# Design review of a minibinder against SixA

The target is the phosphohistidine phosphatase SixA from Symmachiella.

Target sequence: MDLYIIRHGIAADLAPSDRERPLTPPGKEQMRQMAAWLAKQGTIPQKIISSPLVRAVQTAEILRDGVGLDAEDMLISNIMAPGADPQKLCELLQETPAQSVAIVGHAPDVQVYTSFFAGGGWLSFGRANIASLEIHGSPCAEHGLLRWFVSPRMLGF

Starting binder sequence: MMTRAEKKARLLELQRKVYESGGEVGNPAALVFDNMEPIEKQSPEAREAVRKILSEEELALVEQFL

The two are predicted to dock like this:
Amino acid sequence: MDLYIIRHGIAADLAPSDRERPLTPPGKEQMRQMAAWLAKQGTIPQKIISSPLVRAVQTAEILRDGVGLDAEDMLISNIMAPGADPQKLCELLQETPAQSVAIVGHAPDVQVYTSFFAGGGWLSFGRANIASLEIHGSPCAEHGLLRWFVSPRMLGF
Amino acid sequence: MMTRAEKKARLLELQRKVYESGGEVGNPAALVFDNMEPIEKQSPEAREAVRKILSEEELALVEQFL
């Protein structure tokens, strides 16, 4: 399985609740640029699984549209909400019938997930950053090979 | 002395504590995690809010990951 771990784009600091904090206009543009880059590389997930928080859902919707996926290819799961649970994520991925999956989440969860699959490390995981892992066999601890990690700035955005 | 794995698990517990303490207008303490910046670089509002929820020892652990 190819796994893309994505931190949501730049979000507003103020909202009626933290759950409702939306992407800013720069955050939306940032995610459009990242989606266009993925599409240009031919790096297209078959499924996108998002945190239910508004900023993550908006990130996932922009990625979905930018890489040419449909509404049914995007799932919302409370497993991706703040407070990472690597074992529950493994179960979710094992139950997802896809060869390539993108997950959209939050810091520090995305660092915890990359470290869990790759067997260590701590990525400087900025907003809209994407880590690509190759999962060997079933999704499980230390079954991931970290292939690349990119930021908008590294890509010229 | 905690292992690196134990520190990561503790970090997640502290994140949950901060996110669960929000429920009114905004949650400035959650910005500490969502911005991923050292605590001294966070806004005064975020720093003040997180210190009401986390101890200095707990903040020191979080800071190892920011």

Every structure and binding outcome described here comes from computational prediction, not from measurement.

1. The swap L11F is predicted to impair binding. In the binder's first helix, Leu11 rests against the target's Pro108 and Trp122. The phenylalanine variant cannot be placed reliably, so crowding by the larger ring is only a possible explanation. The starting design remains the parent.

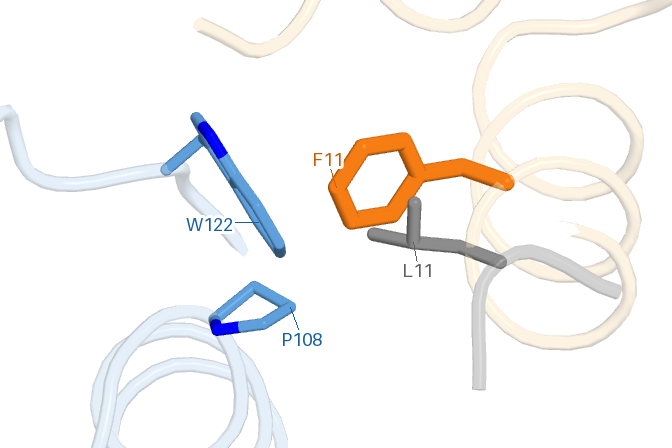
L11F beside target Pro108 and Trp122, with the old side chain gray, the new one orange and target residues blue. In every panel, a dashed line is a polar contact in that particular model; only those that persist from model to model count as bonds in the text.

2. With L31Y, predicted binding is weaker. Leu31, in the binder's second helix, touches target Asp13, whereas tyrosine hydrogen-bonds to that residue's backbone and reaches target Arg21. These added contacts do not explain the setback, and leucine stays.

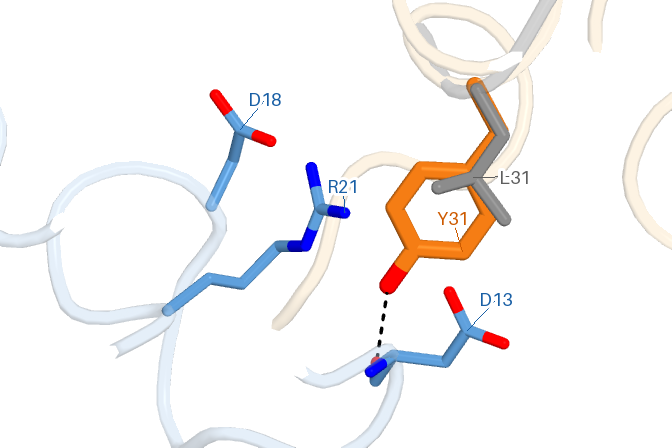
L31Y with target Asp13, Asp18 and Arg21.

3. Together, L11P and V25M are predicted to impair binding severely, and both are dropped. In the parent, Leu11 meets target Pro108 and Trp122, while second-helix Val25 only grazes target Pro16. The variant has no dependable placement. Proline may disrupt the first helix, but this round cannot separate the swaps.

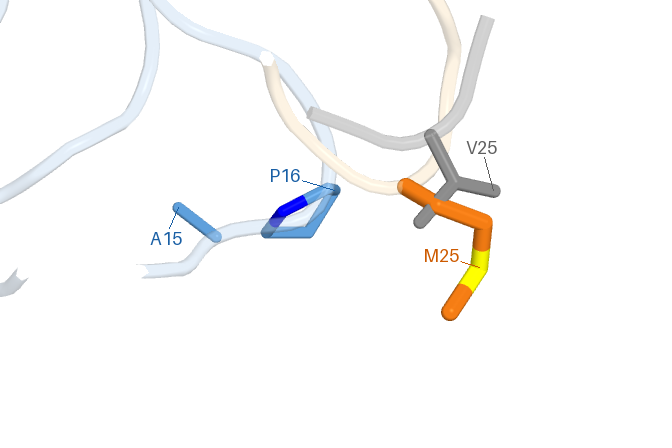
V25M near target Ala15 and Pro16.

4. N27F is predicted to improve binding and enters the parent. Second-helix Asn27 hardly reaches target Asp18, but phenylalanine lies against the target's Ser17, Asp18 and Arg21. Binder Leu31 also gains contact with Arg21. Fuller coverage of this polar patch may account for the benefit.

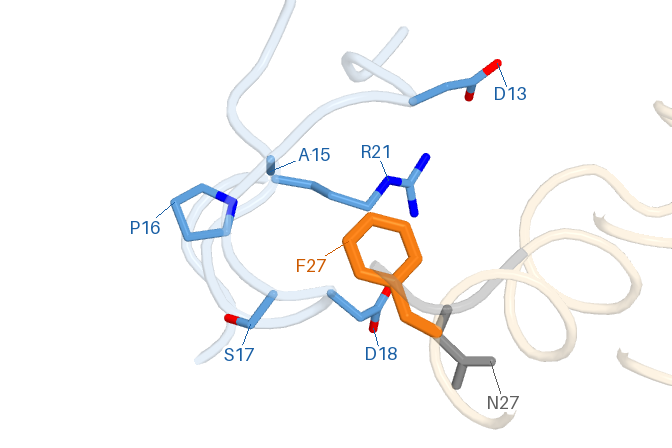
N27F alongside target Ser17, Asp18 and Arg21.

5. Y19W leaves predicted binding about the same. At this first-helix position, tryptophan keeps tyrosine's contact with target Pro82 and adds Leu53 and Ala81. Meanwhile, binder Gln15 loses its hydrogen bonds to target Asp109 and the Gly83 backbone, so gains and losses may cancel. The parent keeps Tyr19.

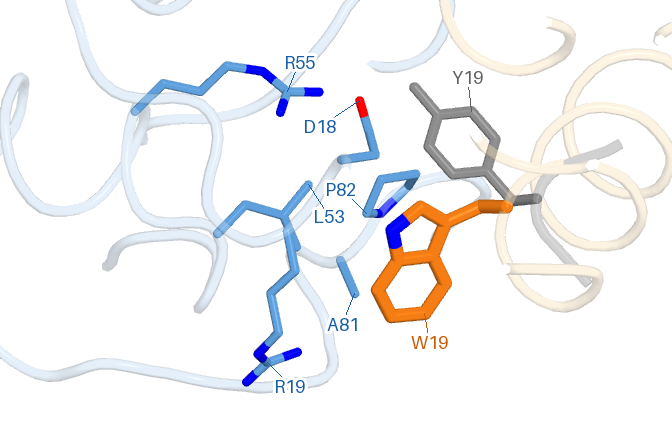
Y19W with target Leu53, Ala81 and Pro82.

6. Predicted binding is far weaker with D34W. Asp34, in the binder's second helix, forms salt bridges with target Arg21 and Arg55 and hydrogen-bonds to target His8 and, through its backbone, Arg7. The variant yields no trustworthy pose. A bulky, neutral ring probably cannot replace a small carboxylate in this basic pocket, and Asp34 stays.

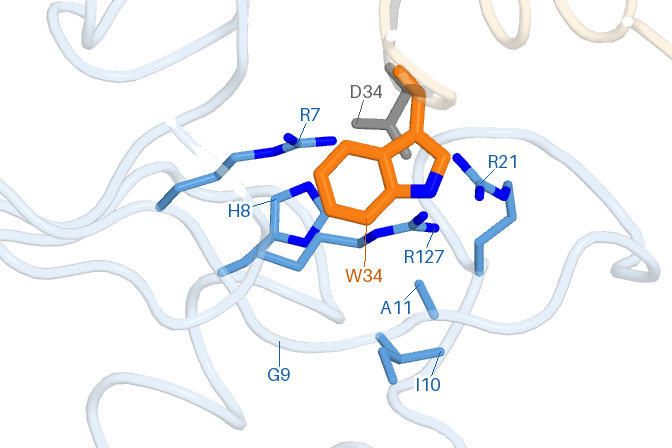
D34W laid onto the parent's pose, among target Arg7, His8, Arg21 and Arg127.

7. Y19E is predicted to impair binding greatly and is set aside. Glutamate only brushes target Pro82, where the tyrosine ring packs, and binder Gln15 loses its hydrogen bond to the target's Gly83 backbone. A flexible, charged side chain seems a poor partner for the nonpolar proline.

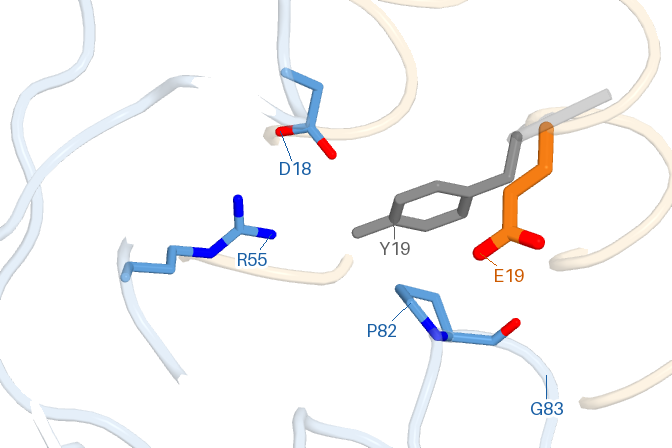
Y19E near target Asp18, Arg55, Pro82 and Gly83.

8. Q15H makes predicted binding much stronger and is carried forward. In the binder's first helix, histidine preserves glutamine's contact with target Pro108 and its hydrogen bond to Asp109. It trades a bond to the target's Gly83 backbone for packing against Pro82 and Gly83. The compact ring plausibly fits between the prolines while still satisfying the acid, although neighbouring contacts shift too.

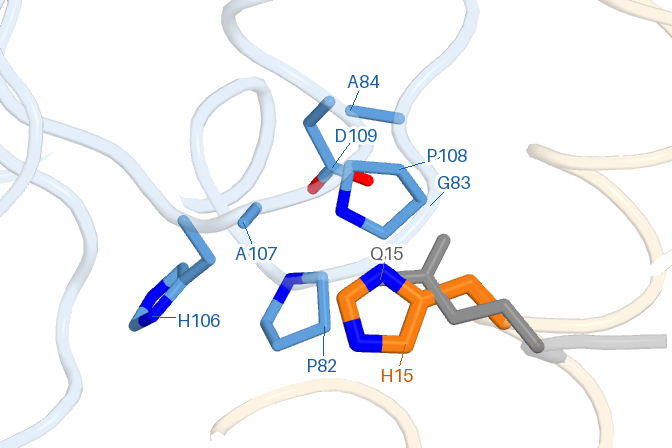
Q15H among target Pro82, Gly83, Pro108 and Asp109.

9. Combining K8F and F27D is predicted to improve binding, and both join the parent. First-helix Phe8 retains lysine's packing against target Val112, Ser115 and Trp122 but gives up hydrogen bonds to Ser115 and Gly121. Binder Asp27 loses contact with target Ala15 and Arg21, stays against Ser17 and Asp18, and hydrogen-bonds to the Asp18 backbone. Binder Arg4 now bonds to the target's Gly121 backbone. A ring may suit the largely nonpolar patch, and aspartate the polar one, but neither swap is tested alone.

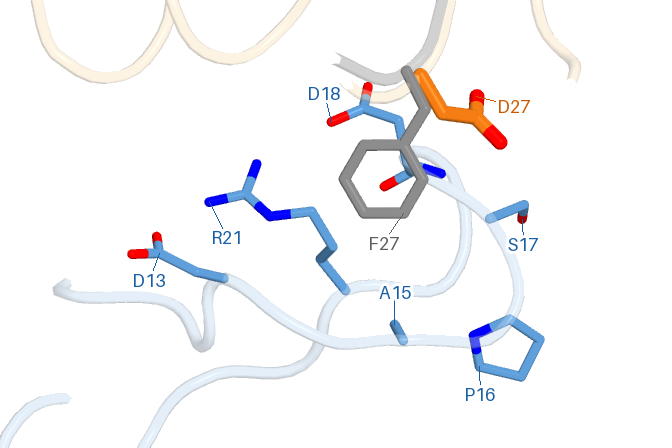
F27D beside target Ala15, Ser17, Asp18 and Arg21.

10. Predicted binding is essentially unchanged by F8Y. Both rings lie against target Val112, Ser115 and Trp122, and the hydroxyl finds no bonding partner on the target. Binder Arg4 loses its bond to target Gly121 at no evident cost. Phe8 is retained.

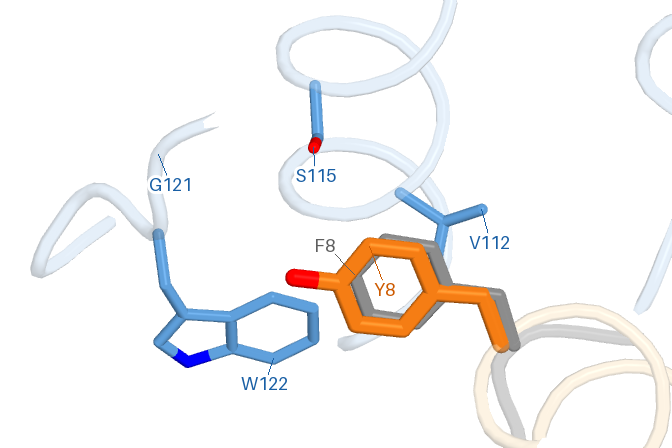
F8Y with target Val112, Ser115, Gly121 and Trp122.

11. Pairing R16S with F65V gives far weaker predicted binding, and neither is kept. First-helix Arg16 packs against target Gly83 and bonds to its backbone, while serine scarcely reaches it. In the binder's fourth helix, Val65 still touches target Trp122 and adds a backbone hydrogen bond, but binder Phe8 loses contact with target Val112 and Ser115. Either smaller side chain, or both, could be loosening the interface.

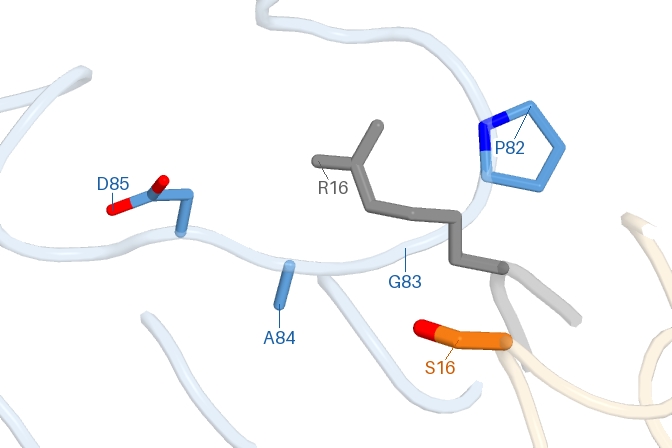
R16S near target Pro82, Gly83, Ala84 and Asp85.

12. R4I has no appreciable effect on predicted binding. Near the start of the first helix, isoleucine loses arginine's hydrogen bond to the target's Gly121 backbone and makes no lasting contact of its own. That bond appears dispensable, though the parent keeps Arg4.

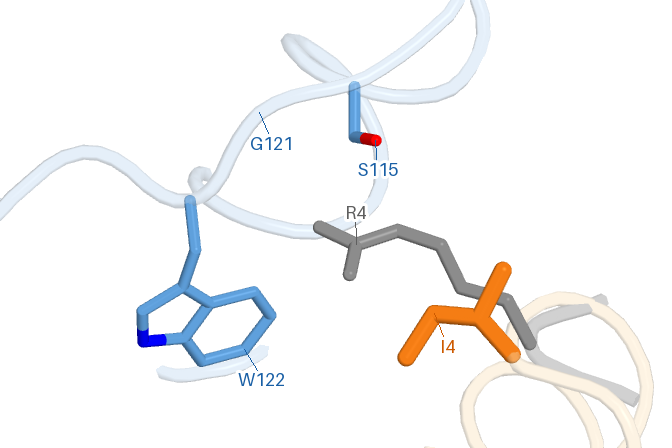
R4I with target Ser115, Gly121 and Trp122.

13. With A30M, predicted binding holds level. Second-helix Ala30 touches target Asp18, and methionine extends to Pro82 as well. Binder Arg16 gains a bond to that proline's backbone, while binder Leu31 parts from target Arg21. The changes may offset each other, and alanine remains.

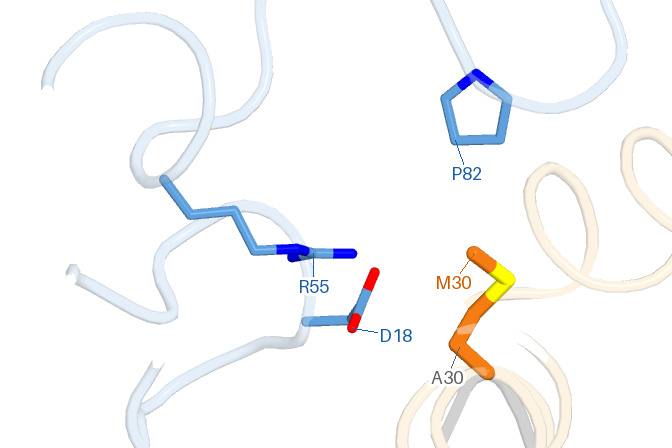
A30M beside target Asp18, Arg55 and Pro82.

14. Y19M is predicted to impair binding sharply and is not adopted. The parent's Tyr19 spans target Arg19, Leu53 and Pro82, whereas methionine reaches only Pro82. Given that tryptophan is tolerated and glutamate is not, this position seems to need a broad aromatic face, with hydrophobicity alone falling short.

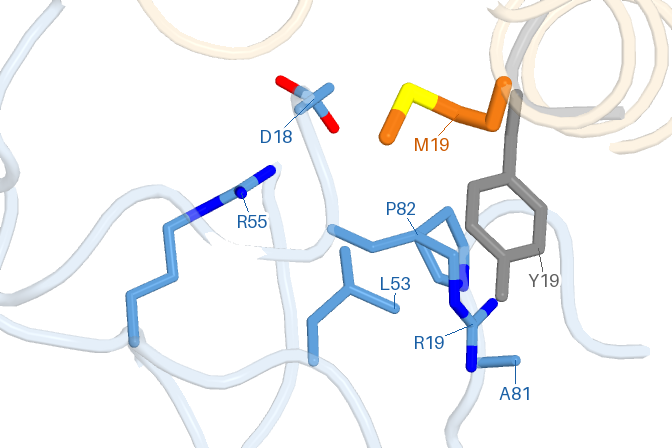
Y19M among target Arg19, Leu53 and Pro82.

15. R4M leaves predicted binding much as it is, and the parent stands. Like isoleucine, methionine forfeits the bond to target Gly121 and finds no consistent partner, further suggesting that binder position 4 contributes little.

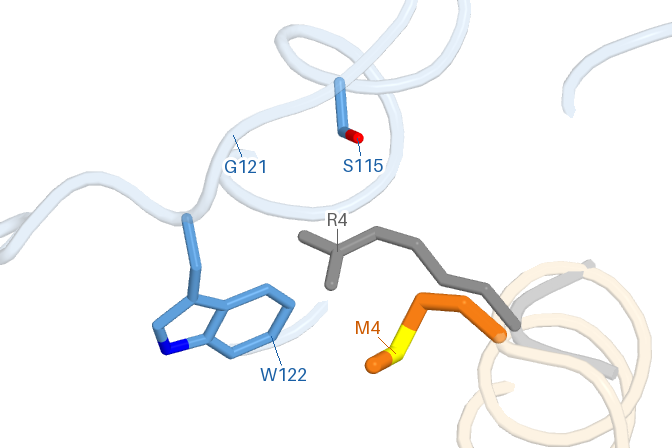
R4M near target Ser115, Gly121 and Trp122.

16. E56D is predicted to be neutral for binding. Neither acid makes sustained contact with the target from this fourth-helix position, so shortening the side chain while keeping its charge presumably leaves the interface undisturbed. Glu56 stays.

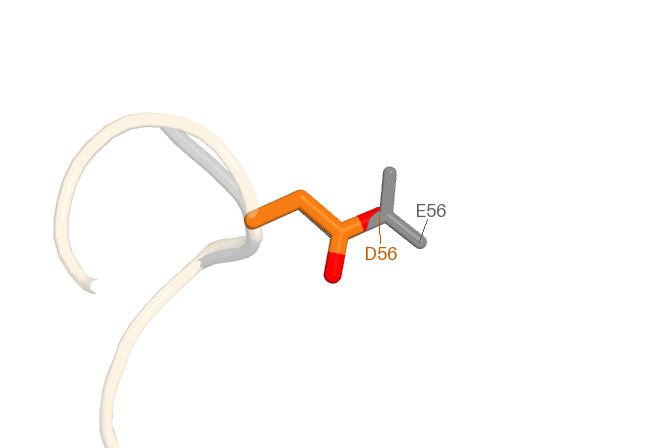
E56D, with no target residue close enough to be drawn.

The best design overall is the parent established in round 9. It differs from the start by K8F, Q15H and N27D, and its predicted binding is far stronger, with a confidently modelled interface.

Final binder sequence: MMTRAEKFARLLELHRKVYESGGEVGDPAALVFDNMEPIEKQSPEAREAVRKILSEEELALVEQFL

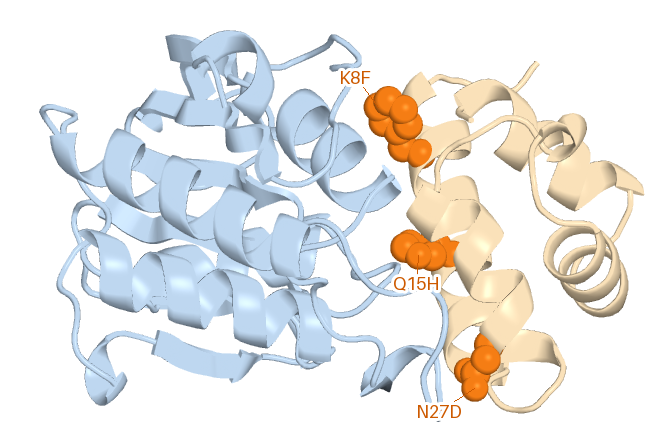
The final complex, with the target pale blue, the binder pale orange and side chains that differ from the start as orange spheres.

Along the binder's first helix, the predictions favor rings. His15 has the clearest support, packing against target Pro82 and Pro108 while hydrogen-bonding to Asp109. Position 19 calls for tyrosine or tryptophan over target Leu53 and Pro82, and position 8 accepts phenylalanine or tyrosine against target Val112 and Trp122. Position 11 is an exception, preferring leucine beside target Pro108.

In the second helix, the predictions favor Asp34 paired with target Arg21 and Arg55, leucine at 31, and a residue at 27 that reaches target Ser17 and Asp18. Phenylalanine helps there alone, while aspartate is supported only alongside Phe8. Binder Arg16 and Phe65 are best kept, since their separate contributions are unresolved, whereas positions 4, 30 and 56 tolerate the swaps tried.

The changes to avoid, on these predictions, are tryptophan at 34, glutamate or methionine at 19, tyrosine at 31, phenylalanine and probably proline at 11, and shrinking 16 and 65 together.